Interviewer: The target is a universal stress protein from Litoribrevibacter: MTNYSTILLAVDLSEESEKVIEPAKTFVNAFGSKIHVLHTIEPFAFAFGGDIPFDVVEIQDQLIEHAKENMRQLINKTGIEVVETDVVVGSVNAEVHRKAKEIDADLVIVGSHGRHGLALLLGSHASDVIHHAEYDVLAVRI

The starting design is a 77-residue minibinder: MSKKAKLTLKYAMFLKMLAKGIAEDAEEIIDLVERVGDEAFENEEYSKEFDRKVDHYERTVSLYNSTMDAFIAYLNQ

The predicted pose of the binder on its target:
Amino acid sequence: MTNYSTILLAVDLSEESEKVIEPAKTFVNAFGSKIHVLHTIEPFAFAFGGDIPFDVVEIQDQLIEHAKENMRQLINKTGIEVVETDVVVGSVNAEVHRKAKEIDADLVIVGSHGRHGLALLLGSHASDVIHHAEYDVLAVRI
Amino acid sequence: MSKKAKLTLKYAMFLKMLAKGIAEDAEEIIDLVERVGDEAFENEEYSKEFDRKVDHYERTVSLYNSTMDAFIAYLNQ
Repeated sequence: MTNYSTILLAVDLSEESEKVIEPAKTFVNAFGSKIHVLHTIEPFAFAFGGDIPFDVVEIQDQLIEHAKENMRQLINKTGIEVVETDVVVGSVNAEVHRKAKEIDADLVIVGSHGRHGLALLLGSHASDVIHHAEYDVLAVRI
Repeated sequence: MSKKAKLTLKYAMFLKMLAKGIAEDAEEIIDLVERVGDEAFENEEYSKEFDRKVDHYERTVSLYNSTMDAFIAYLNQ
């Protein structure tokens, strides 16, 4: 029986991120769960397919700092008690799975805009990942 | 040129490149649906292609929006 003692919450830091946090608070109340929150910034390479003709390191640094501030505001506004927040650069699928294994998560909570939320998390091999997954996945419609 | 002016230019150039990418992503979706019609949603292989294109489009738009938000926050400092 899964106790949901360690939960990874993946947020996009949009205005609707609060909808993903509400179920997480319910799990804290029901199971005493420890919450880790992750936001992933997509690498710029996916968008361009090649070299960017000028140095964008400073923009990436600004995006990271802005995301960290938005994370802090989200946590303060919602009042959710968390063990850790993390902002990383990488693909959502890879970074969520990496973090979930690192913390031994038994549940991953993600937001979904309908057709794409679970596919974004699991990638093109969703059935293989689910068969070997060490955690449950909750997709919250937003 | 000041640091603010230099970074503003970098933001504007990056946002311009992202906007071009968004337009290209939209064109790829248009081209697929014009070419195969309803098969884009009904055929297994075409619907997978359609989903990949929409996913890329959504991710590029998301990066644009995040970059714009960071830019505006920077300008308000």

Where do they meet?

Designer: Binder helix 1 lies against a hydrophobic patch formed by target Phe44, Phe48, Phe54, Val56 and Ile59, with Glu58 at its edge. Helix 3 runs past target Glu42, Phe44, Phe46 and His66. Every structure and outcome here is computed rather than measured. Each round is compared with the parent, the best design so far.

Interviewer: What happens with Lys10Arg/Arg59Asp in the binder?

Designer: It comes out behind in the prediction. In the parent, Lys10 rests on target Ile59, while Arg59 lies against target Phe46 and forms a salt bridge with Glu42. Aspartate could repel that glutamate, but the variant's placement is too uncertain to tell.

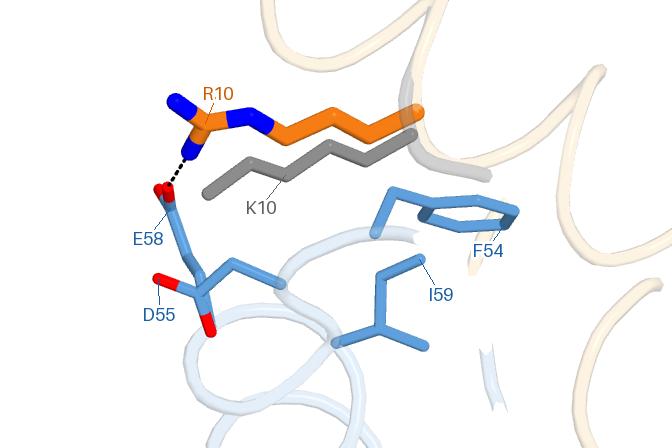
Lys10Arg near target Glu58 and Ile59, with the old side chain gray, the new one orange and target residues blue. In every panel, a dashed line is a polar contact in that particular model; the discussion ignores those that don't recur across predictions.

Interviewer: And Leu63Val/Ala70His, on helix 3?

Designer: That falls far behind. Binder Leu63 normally meets target Phe44 and Phe46, and Ala70 sits against target His66. Valine may be too short and histidine too bulky, though there is no reliable modelled arrangement to confirm either idea.

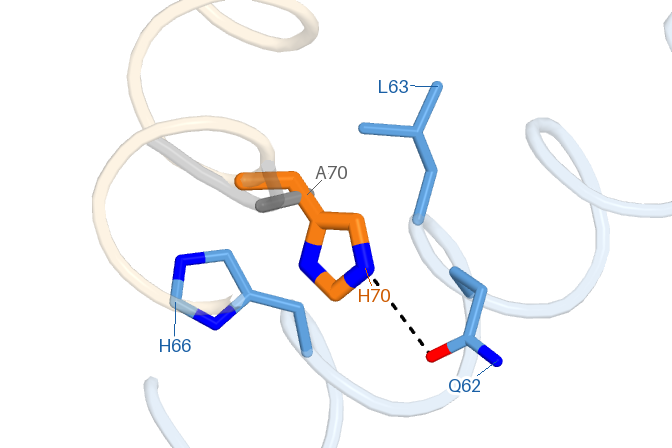
Ala70His beside target Gln62, Leu63 and His66.

Interviewer: How does Leu63Glu/Ser66Lys fare?

Designer: It trails the parent. Glutamate gives up leucine's contacts with target Phe44 and Phe46, and binder His56 loses its hydrogen bond to the target's Phe46 backbone. Lys66, like the serine, only grazes the target. A charge probably suits the aromatic patch poorly.

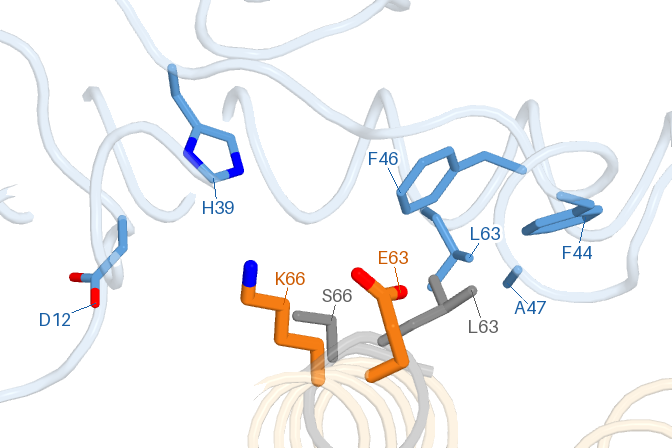
Leu63Glu/Ser66Lys with target His39, Phe44 and Phe46.

Interviewer: What about Ser66Asp/Asp69Glu?

Designer: The prediction is about level, so the parent stays. The longer Glu69 reaches target His66, lying against it and making a hydrogen bond, while Asp66 remains at the fringe. The added contact brings no evident benefit in this pairing.

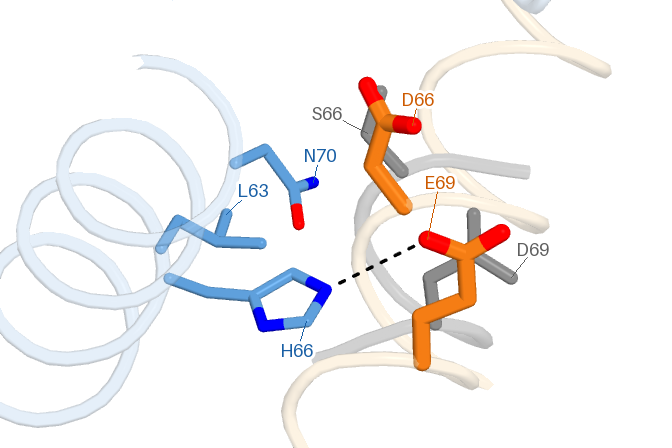
Ser66Asp/Asp69Glu near target Leu63, His66 and Asn70.

Interviewer: And Ala70Asn alone?

Designer: It comes out behind. Asparagine keeps alanine's contact with target His66, touches target Leu63, and hydrogen-bonds to His66 and the Gln62 backbone. Binder Tyr11 also gains a hydrogen bond to Gln62, while binder Leu7 loses touch with it. The contacts don't readily explain the setback; perhaps the new bonds fail to repay the cost of stripping water from an amide.

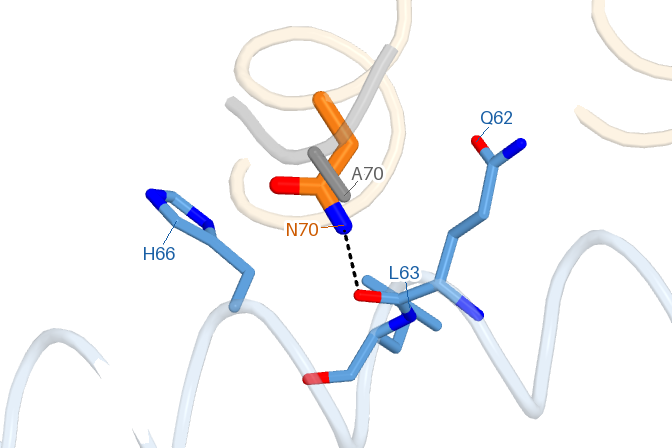
Ala70Asn among target Gln62, Leu63 and His66.

Interviewer: What does Asp69Ser/Ala73Ser do?

Designer: It comes out ahead in the prediction and becomes the parent. Ser69 hydrogen-bonds to target His66, which aspartate only brushes, while position 73 stays marginal to that histidine. A small hydroxyl group seems to suit this edge, although neither replacement is tested alone.

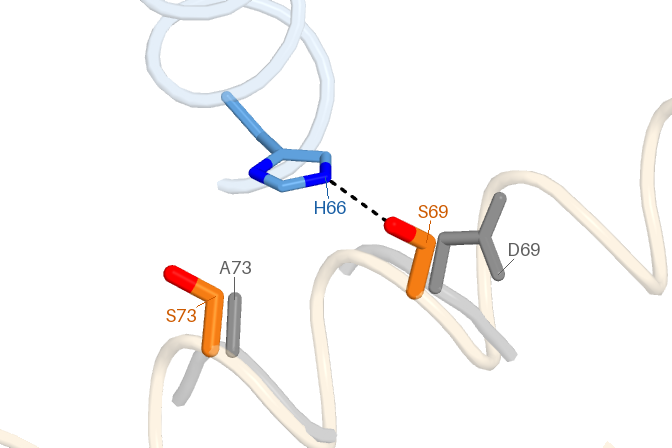
Asp69Ser/Ala73Ser beside target His66.

Interviewer: What about Val54Ser, earlier in helix 3?

Designer: It makes no real difference and isn't kept. Valine skims target Arg115, and serine skims His116 instead. With so little contact, exchanging a hydrophobic side chain for a polar one plausibly matters little.

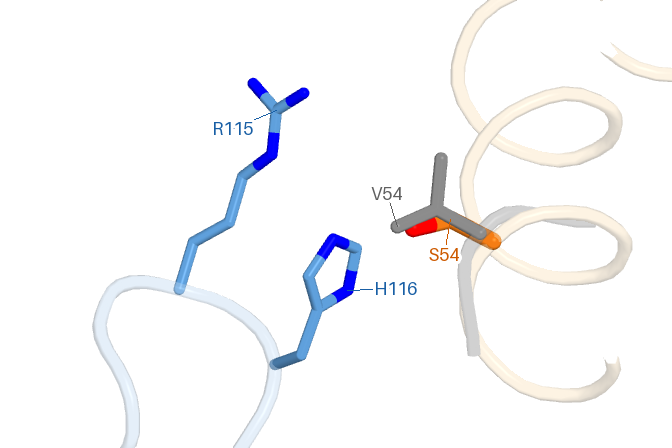
Val54Ser near target Arg115 and His116.

Interviewer: And Phe14Met/Ala70Leu?

Designer: The prediction puts it far behind. Binder Phe14 sits amid the hydrophobic patch, and methionine keeps most of its partners but loses target Ile59. Leu70 spreads beyond target His66 onto Gln62 and Leu63, while binder Leu7 and Tyr11 leave Gln62 and binder Leu63 leaves target Phe46. New contacts appear around target Arg115, His116 and Leu120, so the binder may be shifting, perhaps pushed by the bulk at 70.

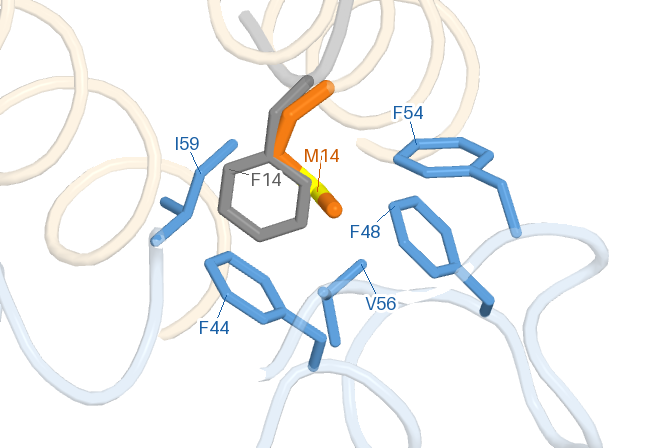
Phe14Met among target Phe44, Phe48, Phe54, Val56 and Ile59.

Interviewer: How does Leu7Trp/Leu63Phe compare?

Designer: It lands behind the parent. On helix 1, Trp7 adds target Ile59 to leucine's contacts with Glu58 and Gln62, and Phe63 still meets target Phe44 and Phe46. However, binder Tyr11 loses target Gln62 and binder Phe14 loses target Val56. The larger rings may unsettle their neighbours.

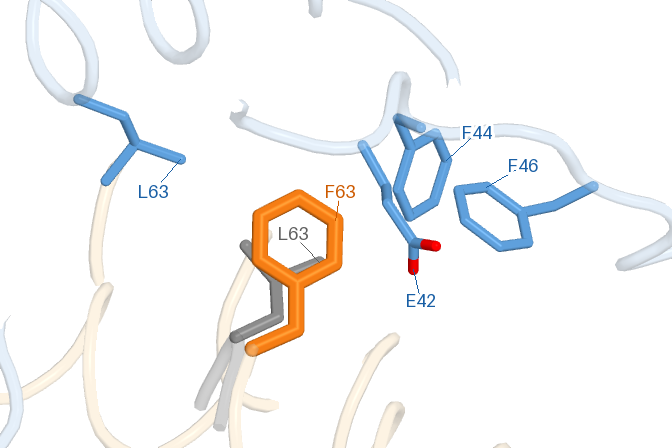
Leu63Phe beside target Glu42, Phe44 and Phe46.

Interviewer: What happens with Lys10Arg/Tyr74Gln?

Designer: This also comes out behind. In the current parent, Lys10 forms a salt bridge with target Glu58 and touches Ile59, and arginine does likewise. Position 74 hardly reaches target Gln62 either way. Binder Leu63 loses target Phe46, but the replaced residues' own contacts offer no explanation.

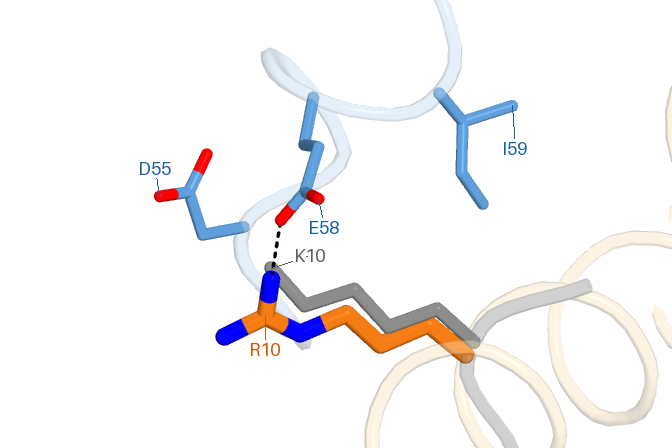
Lys10Arg with target Asp55, Glu58 and Ile59.

Interviewer: And Asp55Asn/Leu63Trp?

Designer: The parent stays ahead. Asn55 drops aspartate's hydrogen bond to target Ser124. Trp63 keeps target Phe44 and extends to Pro43, Ala47, Phe48 and Leu63, but leaves Phe46. Binder Phe14 loses Phe48, and binder His56 and Arg59 lose their hydrogen bond and packing, respectively, with Phe46. Tryptophan may be taking room that other side chains need.

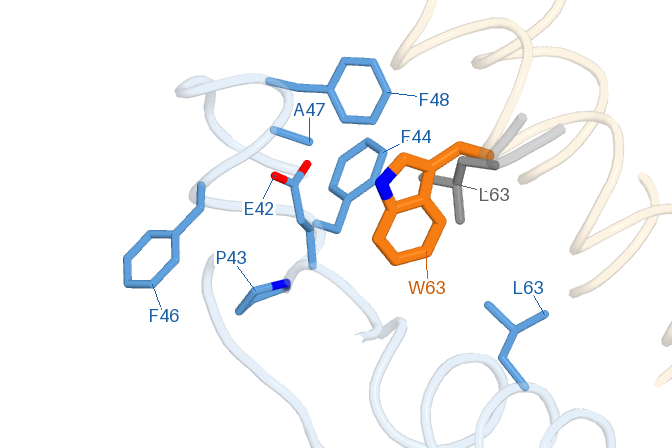
Leu63Trp among target Pro43, Phe44, Phe46 and Phe48.

Interviewer: What about Met13Phe/His56Phe?

Designer: It falls behind in the prediction. Phe13, on helix 1, touches target Pro53 as well as Phe54. Phe56 still lies against target Phe46, but its ring cannot make histidine's hydrogen bond to the backbone. Binder Phe14, Met17 and Leu63 also lose some packing, suggesting a poorer overall fit.

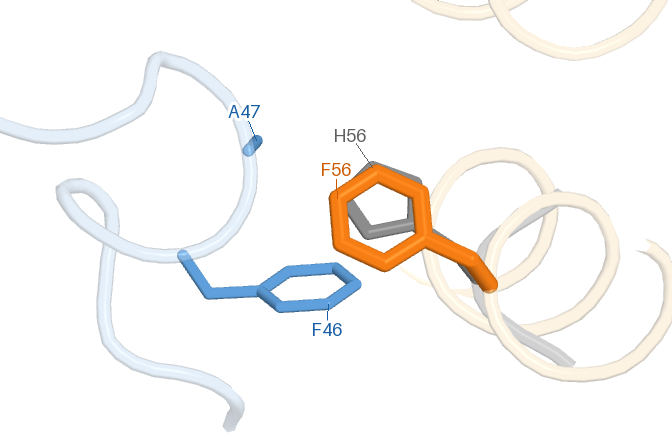
His56Phe beside target Phe46 and Ala47.

Interviewer: How does Phe50Met do?

Designer: It comes out roughly even and isn't carried forward. Neither side chain makes lasting contact with the target from this spot on helix 3, and both are hydrophobic, which may be why little changes.

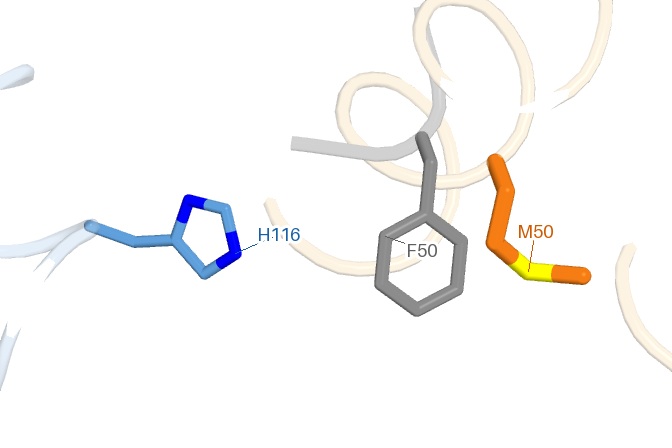
Phe50Met shown with target His116.

Interviewer: And Leu7Ala/Leu63Ile?

Designer: That pair is behind the parent. Alanine no longer reaches target Glu58 and Gln62. Ile63 keeps target Phe44 but trades Phe46 for Glu42, and a new salt bridge from binder Asp51 to target Arg115 doesn't compensate. Either the lost surface at 7 or isoleucine's different branching could be responsible.

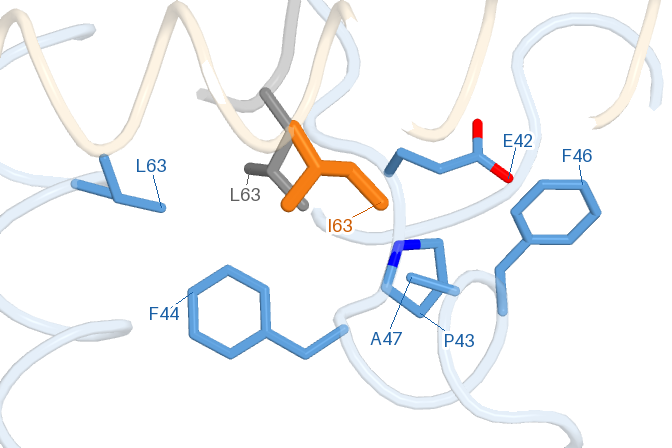
Leu63Ile near target Glu42, Phe44 and Phe46.

Interviewer: What does Phe14Leu/Val54Ser give?

Designer: It moves ahead in the prediction, and both replacements join the parent. Leu14 keeps all of phenylalanine's partners, including target Ile59, while Ser54 has no steady partner. On helix 1, Lys3 regains a salt bridge with target Glu58, Leu7 moves from target Gln62 to Ile59, and Lys10 leaves Glu58 and Ile59 for target Phe54. Since Val54Ser alone is neutral, Leu14 is the likelier cause, perhaps because a compact, branched side chain lets the helix settle better.

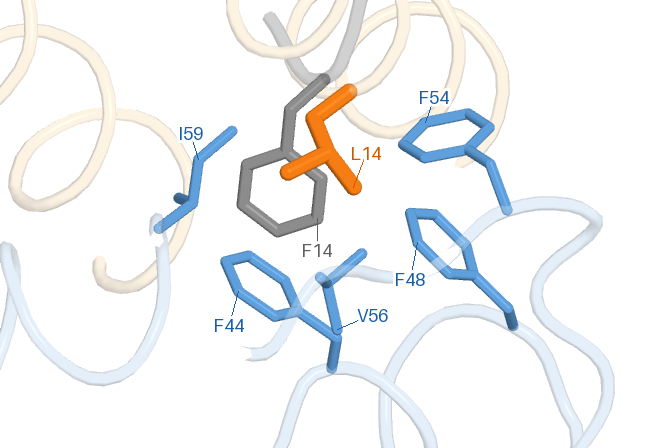
Phe14Leu among target Phe44, Phe48, Phe54, Val56 and Ile59.

Interviewer: And Ser66Glu?

Designer: It comes out ahead and is kept. Serine only brushes target Leu63, whereas glutamate hydrogen-bonds to target His39, on a strand. Binder Arg59 and Leu63 also gain packing against target Glu42. Reach and chemistry probably both matter: in the earlier paired replacements, the shorter aspartate makes no such bond and lysine merely grazes His39.

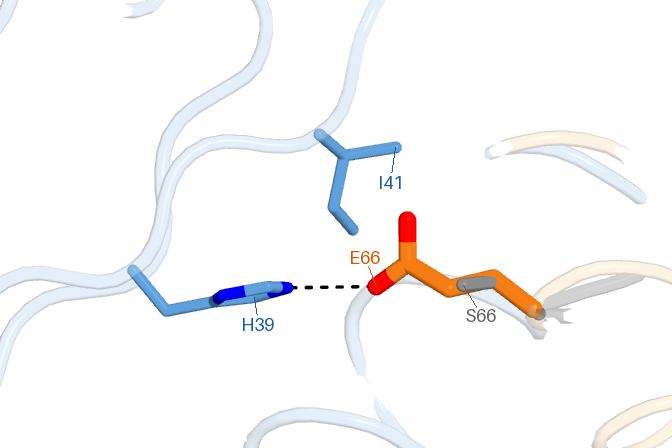
Ser66Glu beside target His39 and Ile41.

Interviewer: Which design is best overall?

Designer: The one carrying Phe14Leu/Val54Ser/Ser66Glu/Asp69Ser/Ala73Ser, which is far ahead of the start and has a confidently predicted interface: MSKKAKLTLKYAMLLKMLAKGIAEDAEEIIDLVERVGDEAFENEEYSKEFDRKSDHYERTVSLYNETMSAFISYLNQ

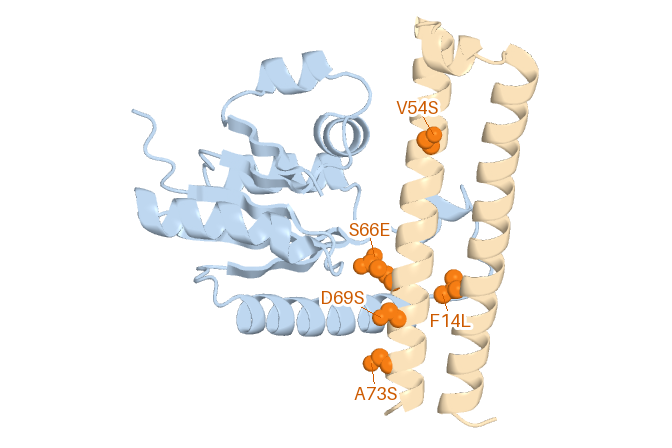
The final complex, with the target pale blue, the binder pale orange and side chains that differ from the start as orange spheres.

Interviewer: So what does this target want from a binder?

Designer: The predictions favor medium-sized hydrophobic side chains against its phenylalanine-rich patch. Binder Leu14 is central, supported by Leu7, Tyr11, Met13, Met17 and Leu18, while binder Leu63 covers target Phe44 and His56 meets target Phe46.

Around that core, they favor polar groups of suitable length: binder Lys3 and Arg59 opposite target Glu58 and Glu42, Glu66 reaching target His39, and Ser69 bonding to target His66. Binder position 70 does best as a small alanine, while 50 and 54 tolerate the replacements tried.

They argue against extra bulk at 70, an acid at 59, and a charged, aromatic or beta-branched residue at 63, although most of that evidence comes from paired replacements. A new contact seems worth little when it disturbs the packing around it.